# Shaping a minibinder against a bacterial immunity protein

The target was an immunity protein from Enterobacterales, or possibly one domain of it. Its binding site was a mostly helical surface where aromatic and aliphatic side chains lay among acidic ones.

Target sequence: MINFKEMIERESVENILLYLAPLRSFPDIDNMFVRYKFEIIEKGLLYPAYANLLKGGMFIEDEKGHTRKGPNWKEPEFVTKKKYGIE

Starting minibinder, 87 residues: MTVEEMKAVAQEMFDTLAGWRGEPGRAESDLETVEQILSTIAELQEMAEEVEDEEERADIQELLRKIAGFARYRLELVEKLLAKLAQ

Modelled complex:
């Protein structure tokens, strides 16, 4: 079972997006921040972080608007180290 | 309006903002809803200034500030969706 609360509290917005954006819709990720780290939502930081990653080639959007891994995408270290119950 | 009534309205607005799903077919309705929420927040902020108890006043003012930030962020997202749909 993945501990999303601990993950979202401890990891950078960018690293969380690198992990979650290919797996969850943006509104779902947004709601996770509402629940676990509201300050990111209140300060309007989530979408600009996503937009920067998209512009930087870490993500691409498919024909239906879904986020996929882009050519510059790299697995964040917390995923490689299997932190928070990943796997 | 009492502080408890203000808090109840604030909770309703928070729940509405948190329930946003980013559906294209609801984008215009979502915009109207967020704009109404911002208007209501402004009214509540004026009422909150009249609360005599300093601790209660500070509590409701902080709550309203947080929800205002949330609403402005939601407004930006809905506006971006509408702009995308109009292209």
């Amino acid at each position: 079972m993945i501990n999303f609360k601990e993950m979202i509290e401890r990891e950078s917005v960018e690293n969380i997006l690198l992990y979650l954006a290919p797996l969850r819709s943006f509104p779902d990720i947004d709601n996770m921040f509402v629940r676990y780290k509201f300050e990111i939502i209140e300060k309007g930081l989530l979408y600009p972080a996503y937009a920067n990653l998209l512009k930087g080639g870490m993500f691409i959007e498919d024909e239906k608007g879904h986020t996929r891994k882009g050519p510059n995408w790299k697995e964040p270290e917390f995923v490689t180290k299997k932190k928070y119950g990943i796997e | 309006m009492t502080v408890e009534e203000m808090k109840a309205v604030a909770q309703e607005m928070f729940d509405t903002l948190a329930g946003w799903r980013g559906e294209p077919g609801r984008a215009e309705s979502d915009l109207e809803t967020v704009e109404q929420i911002l208007s209501t927040i402004a009214e509540l902020q004026e009422m909150a200034e009249e609360v005599e108890d300093e601790e209660e006043r500070a509590d409701i003012q902080e709550l309203l500030r947080k929800i205002a930030g949330f609403a402005r962020y939601r407004l930006e997202l809905v506006e971006k969706l509408l702009a995308k749909l109009a292209q």

All structures and outcomes here were computed rather than measured, so experiments might tell a different story.

In the starting model, F14 on the binder's helix 1 rested against target V34 and F38. In the following loop, W20 lay against target P27, and R21 formed a salt bridge with target D28.

Helix 3 supplied the rest. Binder F70 covered target V34, F38 and I41, while Y73 lay along target I41, G44 and Y47 and hydrogen-bonded to D30 and the Y47 backbone. Binder L77 and K80 also met Y47, with L77 reaching target F26 too. Binder K66 leaned on target E42, and R74 and K84 formed salt bridges with target D30 and E61, respectively.

Each variant carried one binder edit and was compared with the baseline, the leading design at that point.

## Helix 3 and the loop after helix 1

With K to I at position 80, on helix 3, the modelled interface improved greatly. Both side chains lay against target Y47, but isoleucine offered the ring a branched hydrocarbon surface without a charge, which probably suited it better. Elsewhere, binder R65 gained a salt bridge with target E42, and binder K84 lost its bridge with target E61. This variant became the baseline.

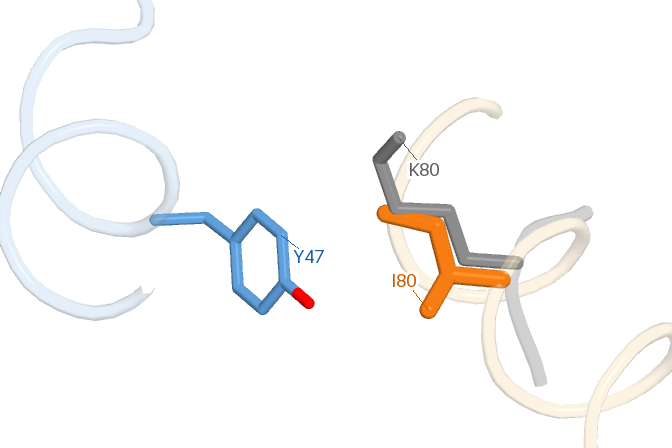
K to I at position 80 beside target Y47, with the old side chain in gray, the new one in orange and the target's residues in blue. Dashes in these pictures mark polar contacts in a single prediction; a bond that most other predictions lack is treated as absent in the text.

Changing R to K at position 74, also on helix 3, was predicted to be very harmful. Arginine had formed a salt bridge with target D30, whereas the lysine variant could not be placed reliably on the target. Positive charge alone was evidently insufficient, perhaps because the carboxylate needed arginine's reach and flat, hydrogen-bonding guanidinium group. R74 stayed.

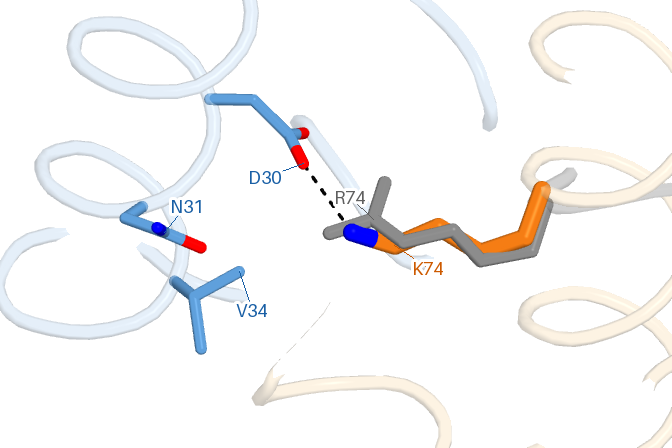
R to K at position 74, with target D30, N31 and V34.

When the loop received R to K at position 21, the modelled interface deteriorated. In this baseline arginine only grazed target P27, and lysine did the same. The bridge from binder R65 to target E42 disappeared while that from binder K84 to target E61 returned, so the local contacts offered no clear explanation. The edit was dropped.

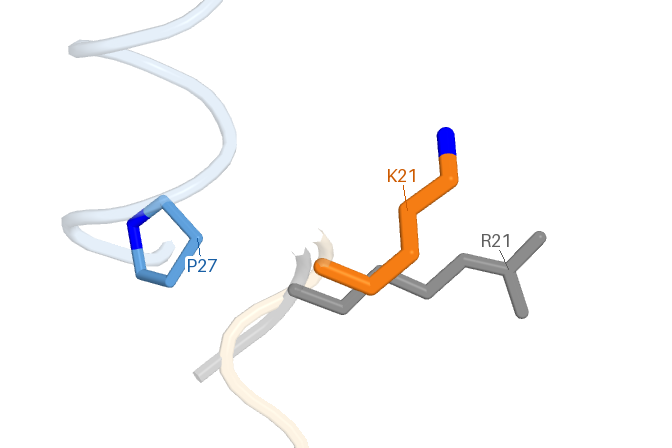
R to K at position 21, near target P27.

## The hydrophobic patch and its charged rim

The edit F to I at position 14, on helix 1, was predicted to do great harm. Phenylalanine had rested against target V34 and F38, and without it no dependable binding arrangement emerged. Isoleucine is hydrophobic too, but probably lacked the length and broad face to cover this patch. The baseline kept F14.

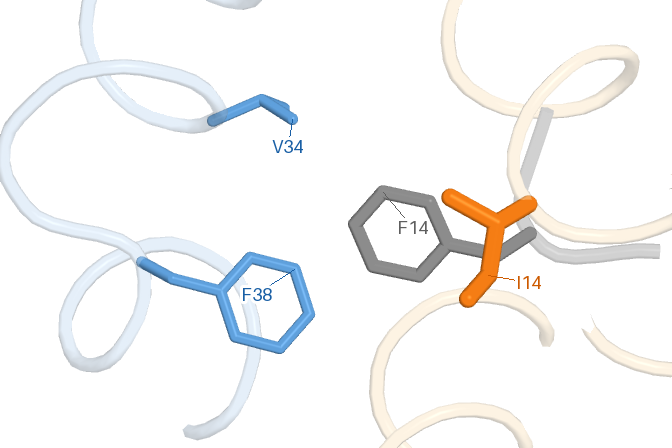
F to I at position 14, with target V34 and F38.

After R to E at position 21, the modelled interface deteriorated sharply. Glutamate brushed target P27 just as arginine had, and binder K84 regained its bridge with target E61. These contacts did not explain the decline, although a negative charge near target D28 could have added repulsion to the cost of losing arginine. R21 was retained.

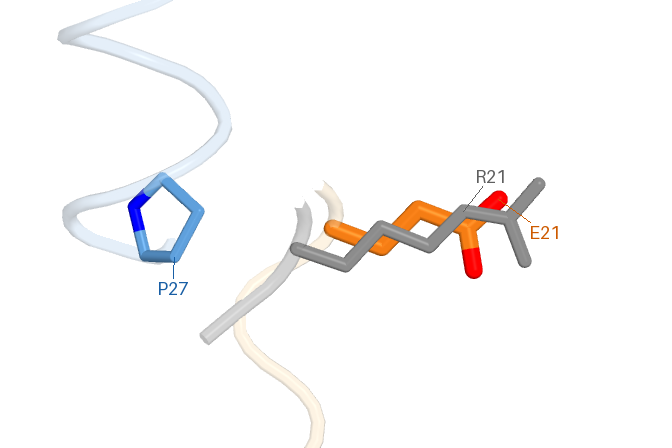
R to E at position 21, near target P27.

A large deterioration of the modelled interface followed R to H at position 74. In place of a complex with a salt bridge to target D30, the prediction gave only an uncertain placement. Histidine is shorter and mostly uncharged at neutral pH. Together with the lysine result, this suggested a need for arginine's particular geometry, and the edit was discarded.

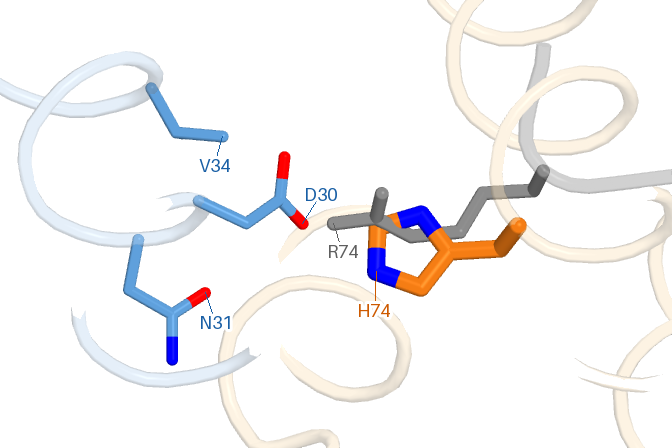
R to H at position 74, with target D30, N31 and V34.

On helix 3, F to V at position 70 was predicted to be severely harmful. The ring had spanned target V34, F38 and I41, and the valine variant found no convincing way to sit on the target. The much smaller side chain probably left a gap in the middle of the hydrophobic patch. F70 remained.

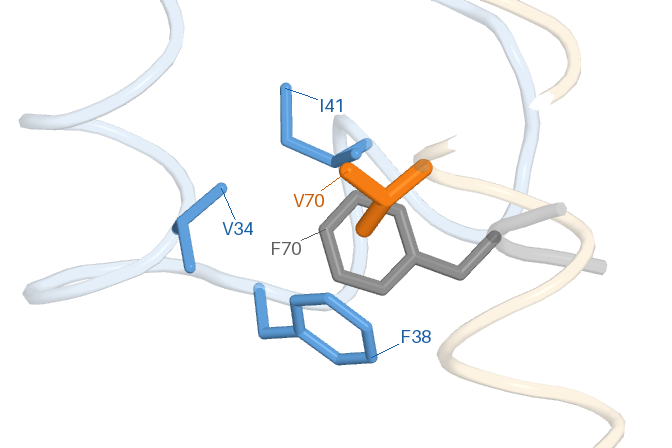
F to V at position 70, with target V34, F38 and I41.

Farther along that helix, L to S at position 77 made the modelled interface deteriorate. Leucine had touched target F26 and Y47; serine kept contact with Y47 and hydrogen-bonded to it, but no longer reached F26. Binder Y73 came to rest against target D30, losing its contact with G44 and its hydrogen bond to the Y47 backbone. The bridge from binder R65 to target E42 also vanished. The new hydrogen bond apparently could not replace leucine's fit, and L77 was kept.

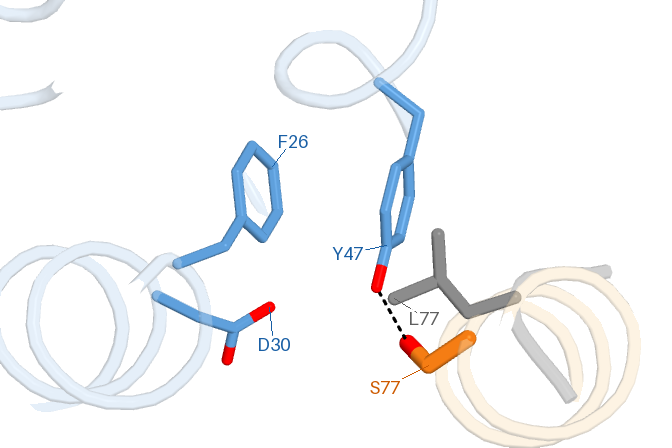
L to S at position 77, with target F26, D30 and Y47.

Replacing R with L at position 65, on helix 3, was predicted to be harmful. Arginine had formed a salt bridge with target E42, while leucine made no lasting contact with the target. A long, positive side chain seemed better suited to this acidic edge, and the baseline was unchanged.

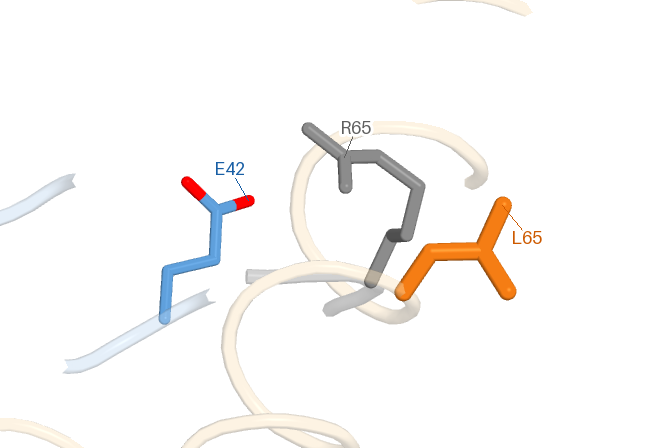
R to L at position 65, with target E42.

## Helix 1 and its adjoining loop

The edit A to S at position 18, on helix 1, was predicted to be helpful. Alanine had only skimmed target N31 and V34, whereas the serine's backbone hydrogen-bonded to N31. The bridge from binder K84 to target E61 also returned. Since the new hydrogen bond used the backbone, serine may have acted by subtly repositioning this stretch beside the polar N31. The baseline now carried I80 and S18.

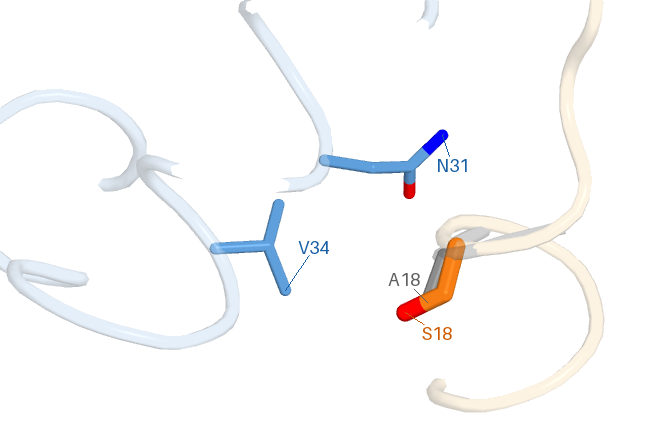
A to S at position 18, with target N31 and V34.

In the loop, W to M at position 20 improved the modelled interface. Tryptophan had lain against target P27, but methionine made no persistent target contact, and neighbouring binder R21 settled against P27 instead. Binder L77 lost touch with target F26, and binder K84 lost its bridge with target E61. Removing the bulky ring may have given R21 room, though the contacts alone did not account for the gain. M20 joined the baseline.

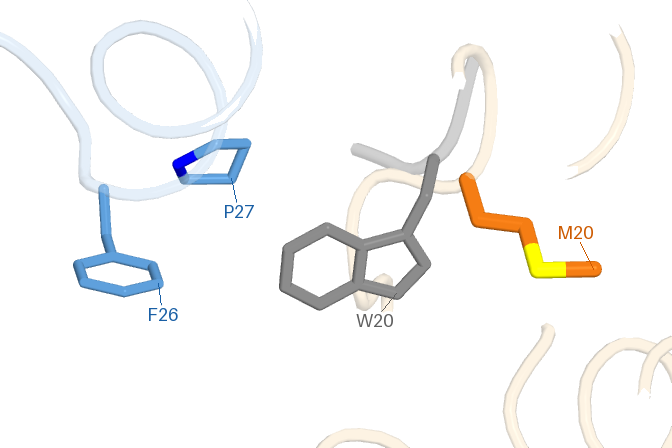
W to M at position 20, with target F26 and P27.

With M to F at position 13, on helix 1, the modelled interface deteriorated badly. Methionine had no regular contact with the target, yet the variant could not be positioned with confidence. No lost contact explained this; the rigid ring may have disturbed the binder's own packing next to F14. The edit was set aside.

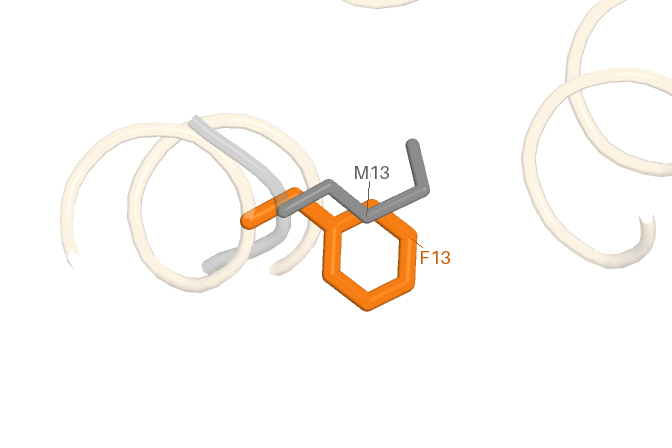
M to F at position 13, with no target residue close enough to be drawn.

Tried on the updated baseline, F to I at position 14 was again predicted to be very harmful. The ring had still been lying against target V34 and F38, and its removal again left the complex uncertain. S18 and M20 evidently had not relieved the need for it, so F14 stayed.

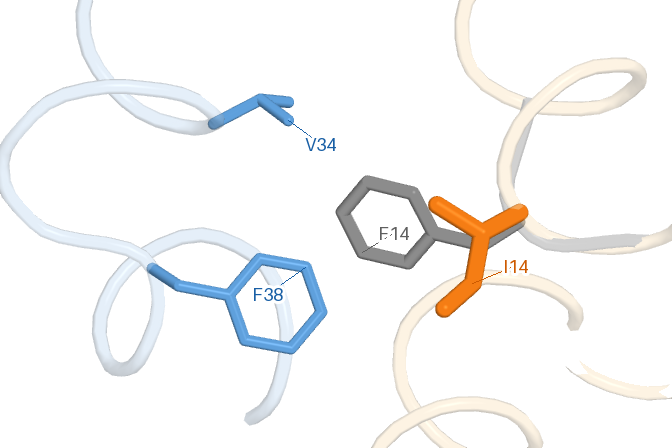
F to I at position 14, laid onto the baseline's pose, with target V34 and F38.

## Helix 2, the loop and helix 3

On helix 2, E to A at position 46 was predicted to be harmless, leaving the modelled interface about as good as before. Neither side chain engaged the target consistently, which probably explained the tolerance. Binder S18 gained a hydrogen bond to target N31, but with no clear overall benefit the edit was not carried forward.

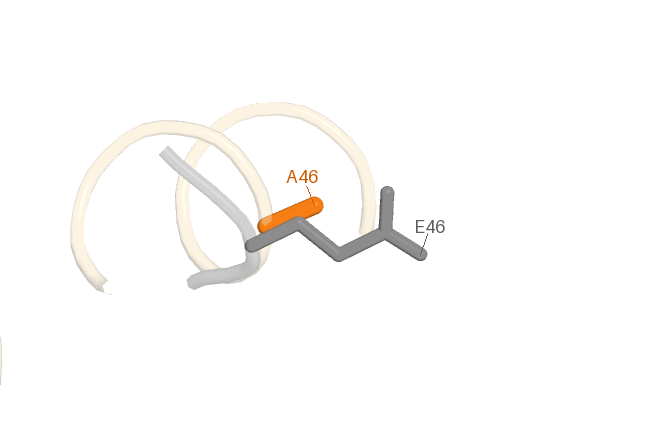
E to A at position 46, with no target residue close enough to be drawn.

The modelled interface deteriorated greatly with R to M at position 21. In this baseline, arginine both lay against target P27 and formed a salt bridge with D28; the methionine variant had no trustworthy placement. Methionine could mimic arginine's hydrocarbon stem but not its charged tip. Since lysine and glutamate had also fallen short, the guanidinium group itself probably mattered, and R21 was kept.

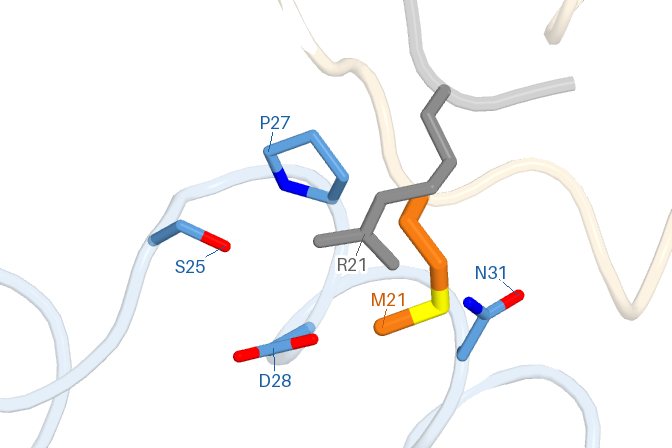
R to M at position 21, with target S25, P27, D28 and N31.

Exchanging L for I at position 77 was predicted to cause great harm. Leucine had rested against target Y47, and its isomer gave no reliable complex. Isoleucine branches closer to the backbone, which may have spoiled the fit or strained helix 3. Taken with the serine result, this pointed to leucine's shape as well as its hydrophobicity. L77 remained.

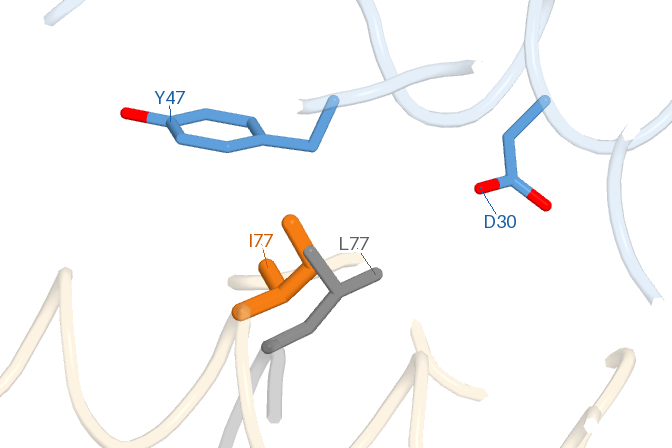
L to I at position 77, with target D30 and Y47.

For R to Y at position 65, the prediction was a steep deterioration of the interface. Arginine by now only brushed target E42, yet the tyrosine variant could not be placed with any certainty. So light a contact did not explain the size of the effect, although tyrosine, like leucine, removed a positive charge near an acidic residue. R65 was retained.

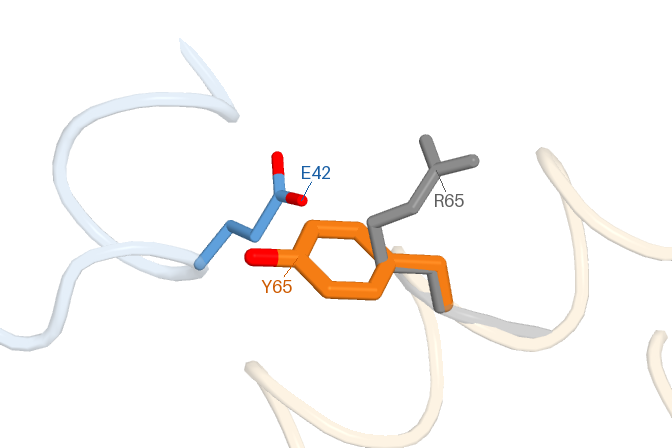
R to Y at position 65, laid onto the baseline's pose, with target E42.

## The interface as a whole

The best design combined K to I at position 80, A to S at position 18 and W to M at position 20. Its interface was modelled with confidence and was greatly improved over the start.

Final sequence: MTVEEMKAVAQEMFDTLSGMRGEPGRAESDLETVEQILSTIAELQEMAEEVEDEEERADIQELLRKIAGFARYRLELVEILLAKLAQ

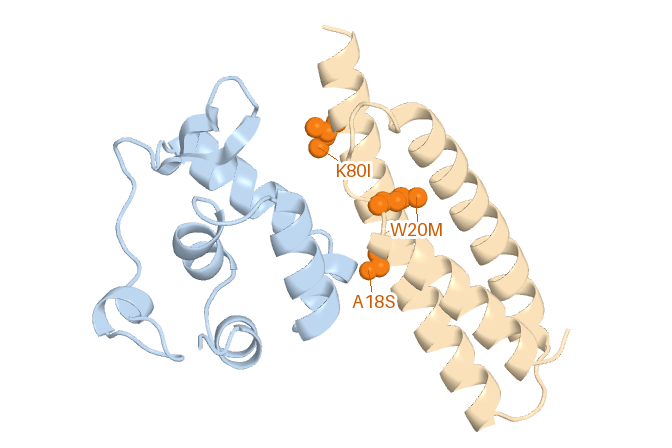
The final complex, with the target in pale blue, the binder in pale orange and the side chains that differ from the start as orange spheres.

The predictions favored large aromatic side chains at binder positions 14 and 70, covering target V34 and F38, with F70 also reaching I41. Around target Y47 they favored leucine at binder position 77 and isoleucine over lysine at 80. Binder Y73 lay along target I41, G44 and Y47, and binder K66 against F38 and E42, but neither was varied.

At the acidic rim, the models preferred arginine at binder position 74 for target D30, at 21 for P27 and D28, and at 65 near E42. They also favored serine at 18, beside target N31, and methionine over tryptophan at 20.

The predictions argued against shrinking the central rings, adding an aromatic at binder position 13, or trusting seemingly conservative swaps such as lysine for R21 or R74 and isoleucine for L77.